# Fitting a minibinder to a winged helix-turn-helix domain

The target is a winged helix-turn-helix domain-containing protein from Pseudomonadota.

Target sequence: RLIFFFIVLVYIEIDTDSYLARVRTAGTEVPITLTLTEFRLLAHMARSPSRVFTRGELLDACMADVSALERTVDSHICRLRKKLEQAGAPGMPEVMRGVGYRLRGVQ

Starting binder, 93 residues: QSFLSREGKMLPLYDGFEDGGDVRNVFMYVGPNDEPETVEEFVERVRRKVDELDLSEKNKRRVVRKILEIMARIFEEEGYEEEAEELREIIAQ

The predicted pose of the binder on its target:
């Protein structure tokens, strides 16, 4: 008869024209200051948040420097992850060990 | 162990483009609430929360439906079978 559940929505908005990202929770909006590479990584993964992208795919799609190594992707993901956590979206992107990264999947 | 007594998970609800190609992602965390409500009151609250999102009306309806589908499964898992049936009837129309 009576139920005891609440829902919190986490809304991530990515403005591809202005290169800005925002996180909204409980009516609070937090802009996130990203480097160009961090923004490209976020935007690319956010188009298909449950898809797992290999490091090679992310390197090719998001980083213009042809001399960049796949481990450079890891460093940018680490920085992006910390910024998302500080804005209220922890645990994103997810590492898929041996495969790559995705923004967020269902457990 | 119930779904809600476990560590909370954020569940994807929407991943798409809105107005002018901007990307929107919506995730849901579900937890226990100490303020009881009816199924009807719960659905109204979900609709209000989704209505505040910057999504098209079409995509708002899709998000609401997905939330309610997930909640119907959670209601069953938590022993609220009559409430799950009521929720599924609301989803159907």
């Amino acid at each position: 008869r009576l139920i005891f559940f609440f829902i919190v929505l986490v809304y991530i908005e990515i403005d591809t024209d202005s290169y800005l990202a925002r996180v909204r929770t409980a009516g609070t909006e937090v802009p996130i200051t990203l480097t160009l590479t961090e923004f490209r990584l976020l935007a690319h993964m956010a188009r298909s948040p449950s898809r797992v992208f290999t490091r090679g795919e992310l390197l090719d799609a998001c980083m213009a420097d042809v001399s960049a190594l796949e481990r450079t992707v890891d460093s940018h993901i680490c920085r992006l992850r910390k910024k998302l956590e500080q804005a209220g979206a922890p645990g994103m992107p997810e590492v898929m060990r041996g495969v790559g990264y995705r923004l967020r999947g269902v457990q | 162990q119930s779904f809600l007594s476990r560590e909370g998970k954020m569940l994807p609800l929407y991943d798409g483009f809105e107005d002018g190609g901007d990307v929107r992602n919506v995730f849901m965390y579900v937890g226990p609430n100490d303020e009881p409500e009816t199924v009807e009151e719960f659905v109204e609250r979900v609709r209000r929360k989704v209505d505040e999102l910057d999504l098209s009306e079409k995509n708002k309806r899709r998000v609401v439906r997905k939330i309610l589908e997930i909640m119907a499964r959670i209601f069953e898992e938590e022993g609220y079978e009559e409430e799950a049936e009521e929720l599924r009837e609301i989803i159907a129309q």

The site runs along the target's N-terminal stretch, which is largely hydrophobic through Ile12 and then turns acidic at Glu13 and Asp15. Nearby lie the target's helical Ala46 and Arg47, and a patch around Met92 and Arg104. The binder pairs its second strand with this stretch and covers it with helical side chains. All structures and binding effects described here are computed, not measured.

## 1. D15M + V23I + N33S

With D15M + V23I + N33S, the binder is predicted to grip the target better. Binder Ile23 keeps valine's backbone pairing with target Ile14 and its contacts with Ala46 and Arg47, and now also rests against Ile14. Binder Ser33 preserves the asparagine's contacts, while Met15 lets go of target Pro49. Fuller packing at position 23 is a plausible cause, though not isolated. This candidate becomes the working design.

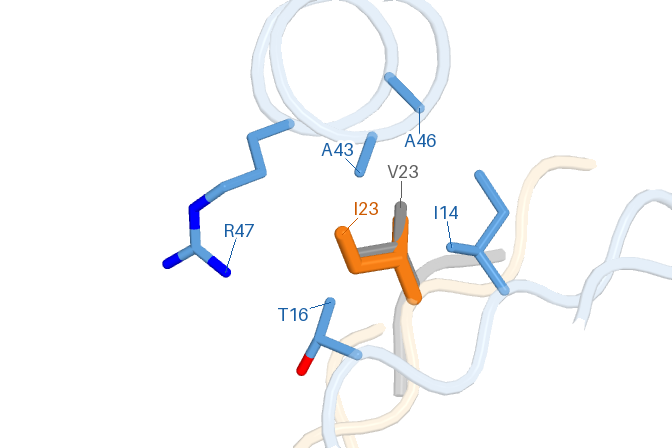
V23I beside target Ile14, Ala46 and Arg47, with the old side chain gray, the new one orange and target residues blue. In every panel, a dashed line is a polar contact in that particular model; a bond that most other predictions lack is treated as absent in the text.

## 2. V30F + E83L

V30F + E83L probably makes a worse binder. Binder Phe30 reaches target Phe5 and Ile7, which valine only grazed. However, Leu83 loses the glutamate's hydrogen bond to the target Arg1 backbone and its contact with Ile3. The added aromatic surface may not repay those losses, and neither mutation is kept.

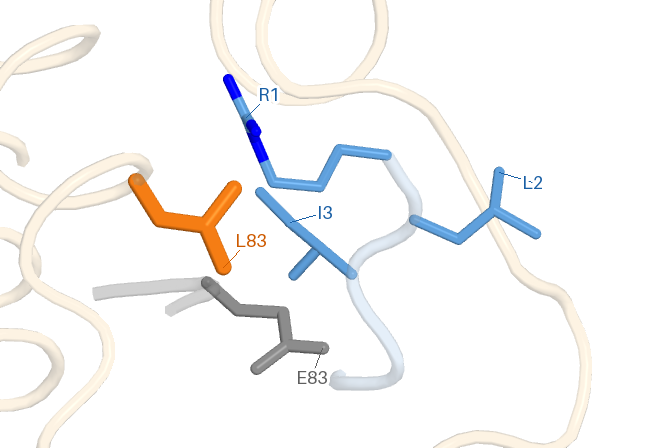
E83L beside target Arg1, Leu2 and Ile3.

## 3. N25S + V50P

In the prediction, N25S + V50P pushes binding downward. Binder position 25 still pairs with target Ile12, and position 50 remains at the fringe of target Leu9, so the contacts do not explain the decline. Proline lacks a backbone NH and may disturb the binder's first helix. Both mutations are dropped.

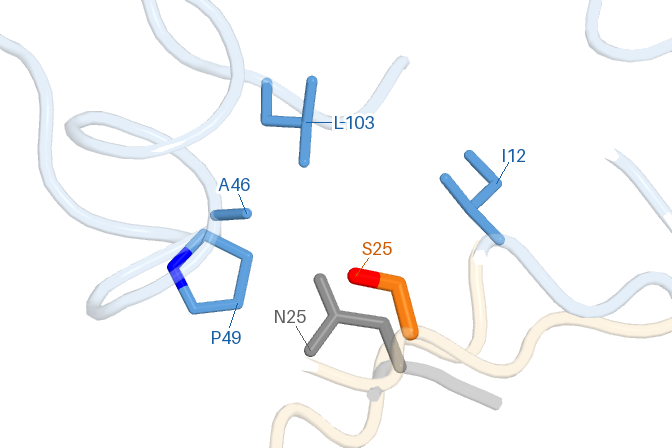
N25S with target Ile12, Ala46, Pro49 and Leu103.

## 4. F27E + E52T + F75M

The forecast for F27E + E52T + F75M is likely worse binding. Binder Glu27 forms a salt bridge with target Arg104 but gives up the ring's contacts with Ile12, Met92 and Leu103. Binder Thr52 gains a backbone hydrogen bond to target Arg24, and Met75 loses target Ile3. New polar bonds appear a poor exchange for hydrophobic cover here. The working design stands.

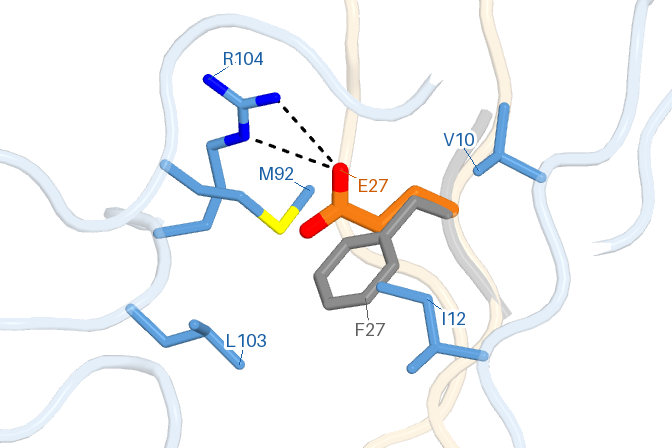
F27E among target Ile12, Met92, Leu103 and Arg104.

## 5. P12Y + R45F

The binder is changed by P12Y + R45F, and severe impairment is predicted. No reliable complex emerges, so only the former contacts offer clues. Binder Pro12 lay against target Arg104, and Arg45 donated a hydrogen bond to the target Phe5 backbone, which a phenylalanine side chain cannot do. The pair is discarded.

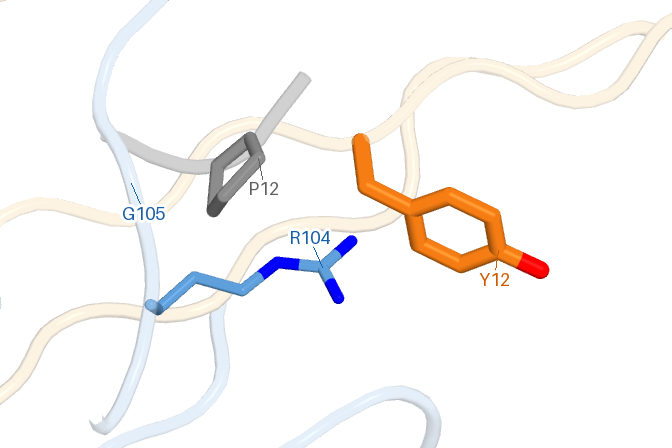
P12Y near target Arg104 and Gly105, with the variant superposed on the earlier design's pose.

## 6. P12L + M71L

Once P12L + M71L is introduced, binding is expected to stay about level with the working design. The binder nevertheless docks differently. Its Leu12 leaves target Arg104, pairs with the Ile12 backbone and touches Ala46 and Pro49, while its Leu71 loses methionine's hold on target Phe5 and Ile7. Similar outcomes can thus conceal different interfaces. Neither mutation is adopted.

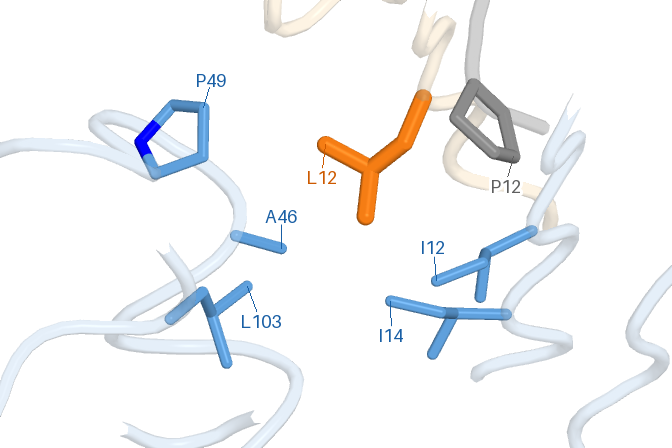
P12L near target Ile12, Ala46 and Pro49, with the old binder superposed on the new pose.

## 7. M28E + F75L

With M28E + F75L, the modelled grip is far worse, and no pose can be trusted. Binder Met28 had covered target Ile7 and Leu9, and Phe75 had covered target Ile3 and Phe5. Burying a carboxylate among aliphatic side chains is probably costly, although the smaller Leu75 may contribute too. The candidate is set aside.

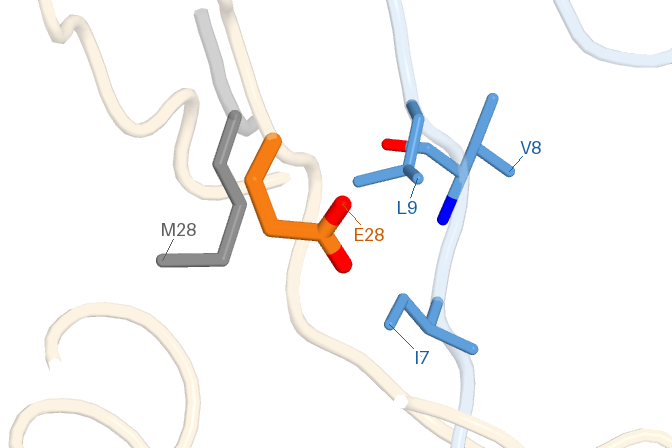
M28E against target Ile7, Val8 and Leu9.

## 8. F27Y + E37L

F27Y + E37L probably yields a weaker binder. Binder Tyr27 retains most of phenylalanine's partners but loses target Leu103, suggesting that the hydroxyl fits poorly. Binder Leu37 keeps the backbone pairing with target Ile3. Elsewhere, binder Arg45 loses its hydrogen bond to target Phe5, which offers another explanation. The working design is unchanged.

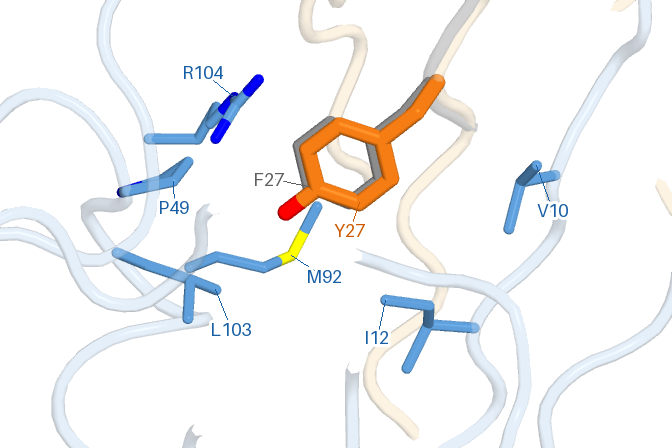
F27Y among target Ile12, Met92, Leu103 and Arg104.

## 9. V30A + D54P

V30A + D54P pushes predicted binding upward. Binder Asp54 made a backbone hydrogen bond to target Tyr11 but held its negative charge near Glu13. Proline exchanges that bond for packing against Tyr11 and removes the likely repulsion. Binder Ala30, like valine, stays marginal to the interface, although its share cannot be separated. Both mutations enter the working design.

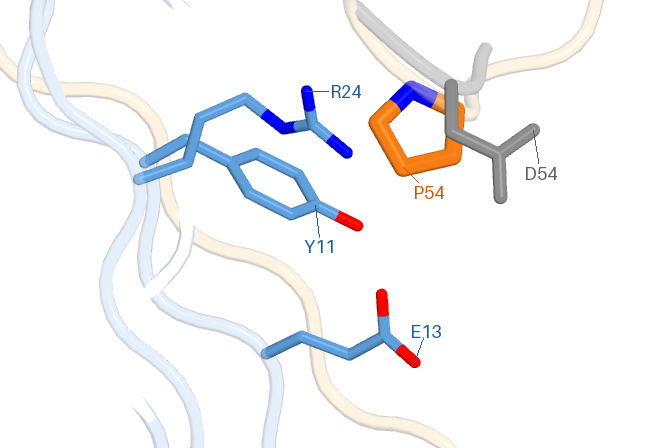
D54P beside target Tyr11, Glu13 and Arg24.

## 10. I23D + M71D

For I23D + M71D, the likely result is much worse binding, with no dependable complex. Binder Ile23 had nestled among target Ile14, Ala43, Ala46 and Arg47, and Met71 against target Phe5. Aspartate is short and expensive to strip of water, so it probably suits neither place, despite the nearby arginine. Neither mutation is retained.

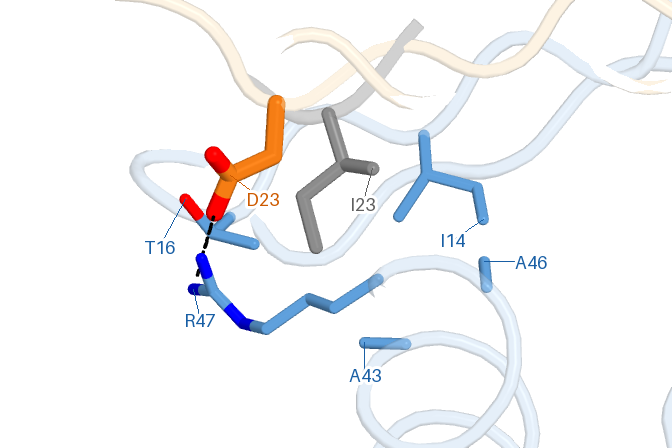
I23D among target Ile14, Ala43, Ala46 and Arg47.

## 11. R45T + M71Y

The binder receives R45T + M71Y, and a large impairment follows in the model. Binder Tyr71 touches target Ile7 as well as Phe5, but Thr45 loses arginine's hydrogen bond to the Phe5 backbone. Binder Pro36 and Glu37 also release target Leu2 and Ile3. This end of the interface seems to loosen, whether from the lost arginine or the bulkier ring. The pair is rejected.

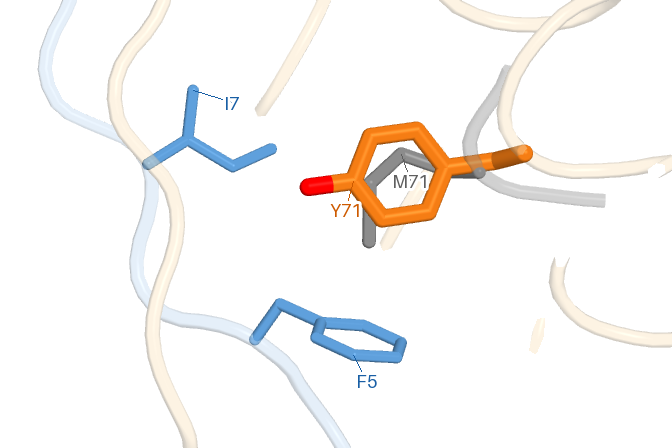
M71Y beside target Phe5 and Ile7.

## 12. R24I + F27S

With R24I + F27S in place, binding is expected to fall below that of the working design. Binder Ser27 keeps the backbone pairing with target Val10 but vacates the patch formed by Ile12, Pro49, Met92, Leu103 and Arg104. Binder Ile24 touches target Tyr11 and Glu13 yet loses arginine's hydrogen bond to Tyr11. Either loss could matter, and both mutations are left behind.

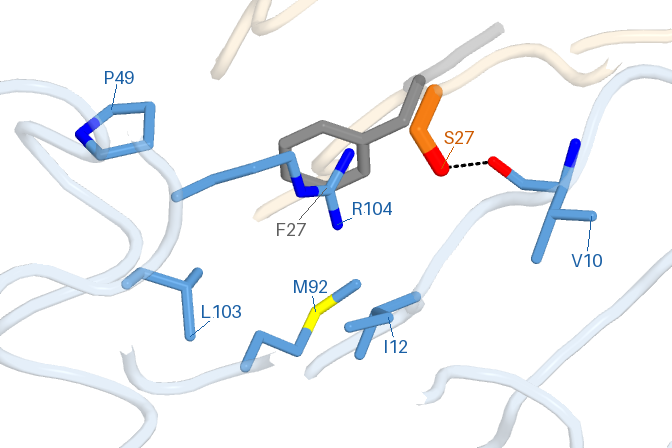
F27S among target Ile12, Pro49, Met92, Leu103 and Arg104.

## 13. F3A + M10V + F75M

With F3A + M10V + F75M, the predicted grip is about the same. Binder Ala3 loses target Phe5 and Val10 only brushes target Arg104, so these loop contacts appear dispensable. Binder Met75 here covers both target Ile3 and Phe5, as phenylalanine did. That tolerance points toward the other mutations as the trouble in candidate 4. The working design stays.

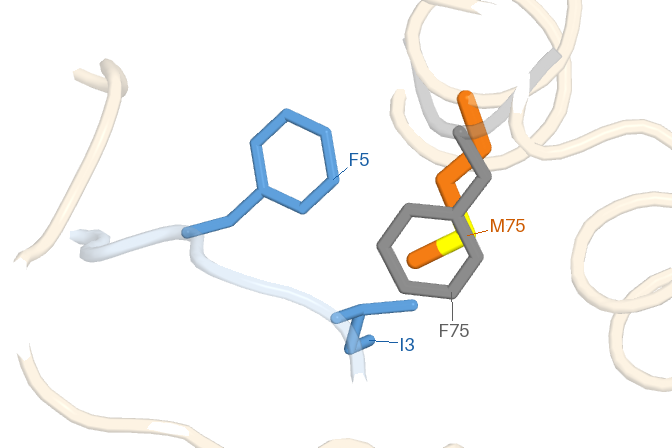
F75M against target Ile3 and Phe5.

## 14. E18I + K49L

E18I + K49L probably makes a better binder. Binder Ile18 replaces a salt bridge to target Arg47 with simple packing, and Leu49 touches target Ile7 just as lysine did. The contacts alone do not explain the gain, though leucine may be easier than a charged residue to bury beside this hydrophobic strand. Both mutations are carried forward.

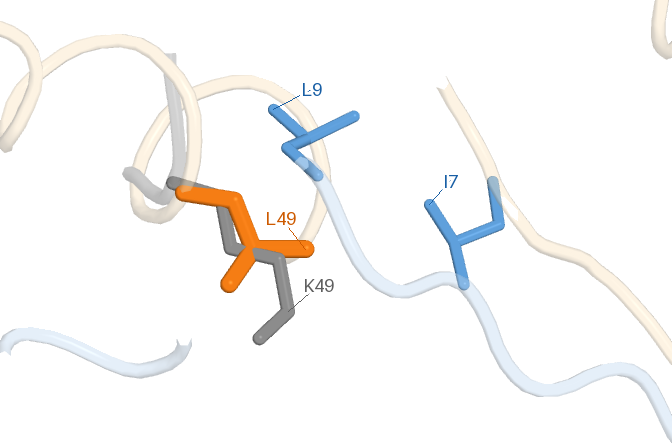
K49L beside target Ile7 and Leu9.

## 15. F27Y + S33A

The model has F27Y + S33A pushing binding downward. Binder Ala33 preserves serine's contacts, including the pairing with target Phe4. Binder Tyr27 again loses target Leu103, and here Pro49 as well. The same decline with a different companion mutation strengthens the inference that phenylalanine fits better. The candidate is dropped.

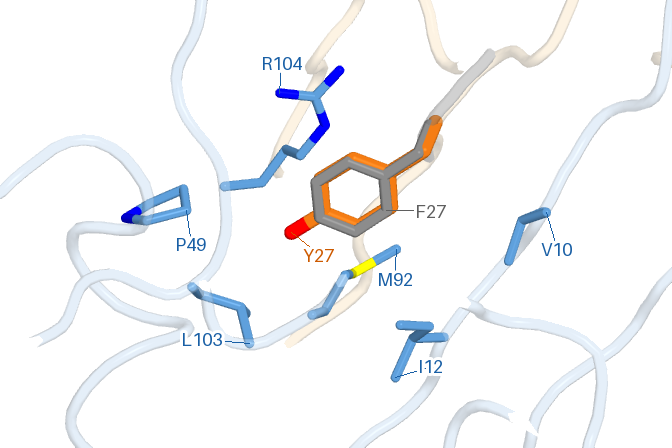
F27Y with target Ile12, Pro49, Met92, Leu103 and Arg104.

## 16. L4N + L13Y + I23Y

The outlook for L4N + L13Y + I23Y is likely worse binding. Binder Asn4 gains a hydrogen bond to the target Val106 backbone, while Tyr13 remains peripheral. Binder Tyr23 loses target Ala43 and the backbone pairing with Ile14, and nearby Gly21 loses its bonds to target Thr16. The large ring may pry this end of the strand away. None of these mutations is kept.

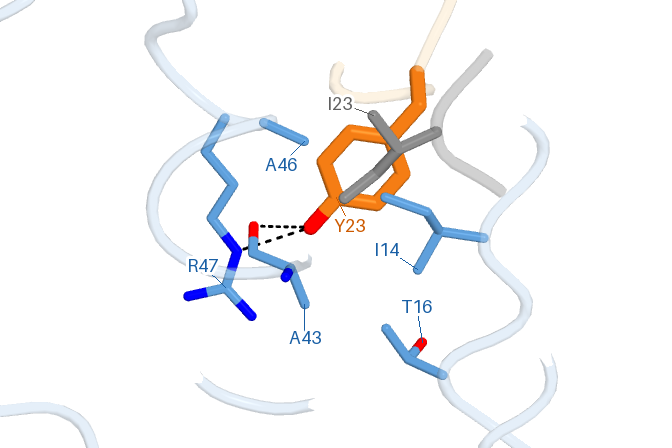
I23Y among target Ile14, Thr16, Ala43, Ala46 and Arg47.

## 17. L4H + F27N

The binder is altered by L4H + F27N, and the computed consequence is severe impairment. Binder position 4 has no lasting target contact as either leucine or histidine. Binder Asn27 still reaches target Met92 and Arg104 but abandons Ile12, Pro49 and Leu103. A polar amide in this hydrophobic patch is the likelier cause. The working design remains.

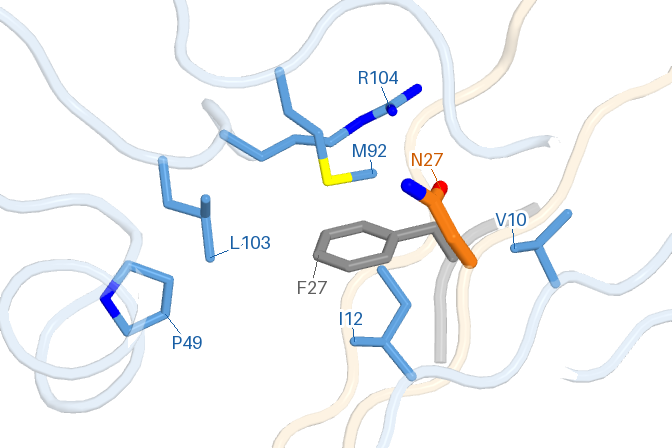
F27N among target Ile12, Pro49, Met92, Leu103 and Arg104.

## 18. D22K + Y29K

Once D22K + Y29K is made, binding is expected to increase over the working design. Binder Asp22 sat near the like charge of target Glu13, whereas lysine forms salt bridges with Glu13 and Asp15. Binder Arg24 also bridges to Glu13. Binder Lys29 keeps its pairing with target Val8 but loses tyrosine's contact with Val10 and hydrogen bond to the Pro90 backbone. The charge reversal probably outweighs those losses, and both mutations are kept.

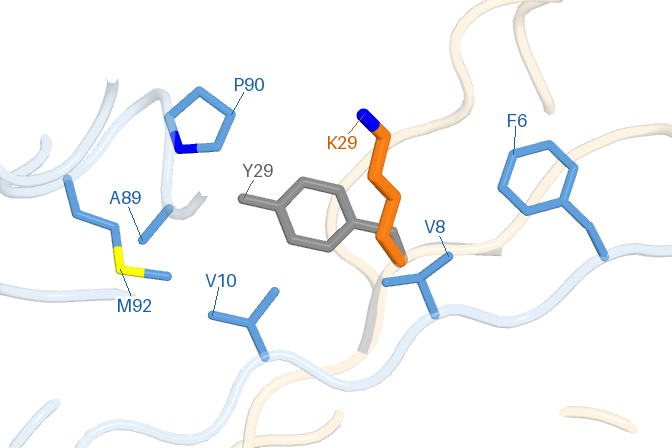
Y29K near target Val8, Val10, Pro90 and Met92.

## What the target asks of a binder

Candidate 18 is the best design overall, carrying D15M + E18I + D22K + V23I + Y29K + V30A + N33S + K49L + D54P. It is predicted to bind far better than the starting design, with a confidently modelled interface.

Final binder: QSFLSREGKMLPLYMGFIDGGKIRNVFMKAGPSDEPETVEEFVERVRRLVDELPLSEKNKRRVVRKILEIMARIFEEEGYEEEAEELREIIAQ

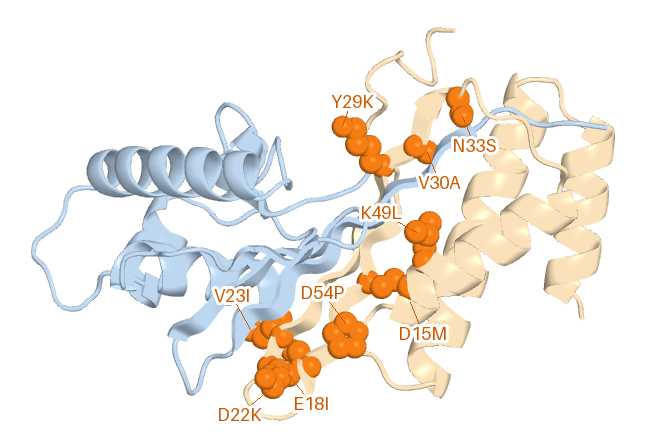
The final complex, with the target pale blue, the binder pale orange and side chains that differ from the start as orange spheres.

The predictions favor a binder that pairs its backbone along the target from Ile3 to Thr16 and matches the local chemistry with its side chains. Because mutations came in groups, each preference is an inference. At binder position 27, phenylalanine appears best for the patch around target Ile12, Met92 and Leu103, since every candidate replacing it fares worse. At position 23, isoleucine suits the surface of target Ala43, Ala46 and Arg47.

Target Ile3, Phe5, Ile7 and Leu9 call for hydrophobic cover, supplied by binder Met28, Phe42, Leu49, Met71 and Phe75, with methionine tolerable at 75. Binder Arg45 seems worth keeping for its bond to the Phe5 backbone. Near target Glu13 and Asp15, the predictions favor positive charge from binder Lys22 and Arg24, with a neutral Pro54 against target Tyr11.

They disfavor acids facing that acidic patch or at hydrophobic binder positions 23, 27, 28 and 71, as well as tyrosine at 23, 27 or 71 and proline at helical position 50.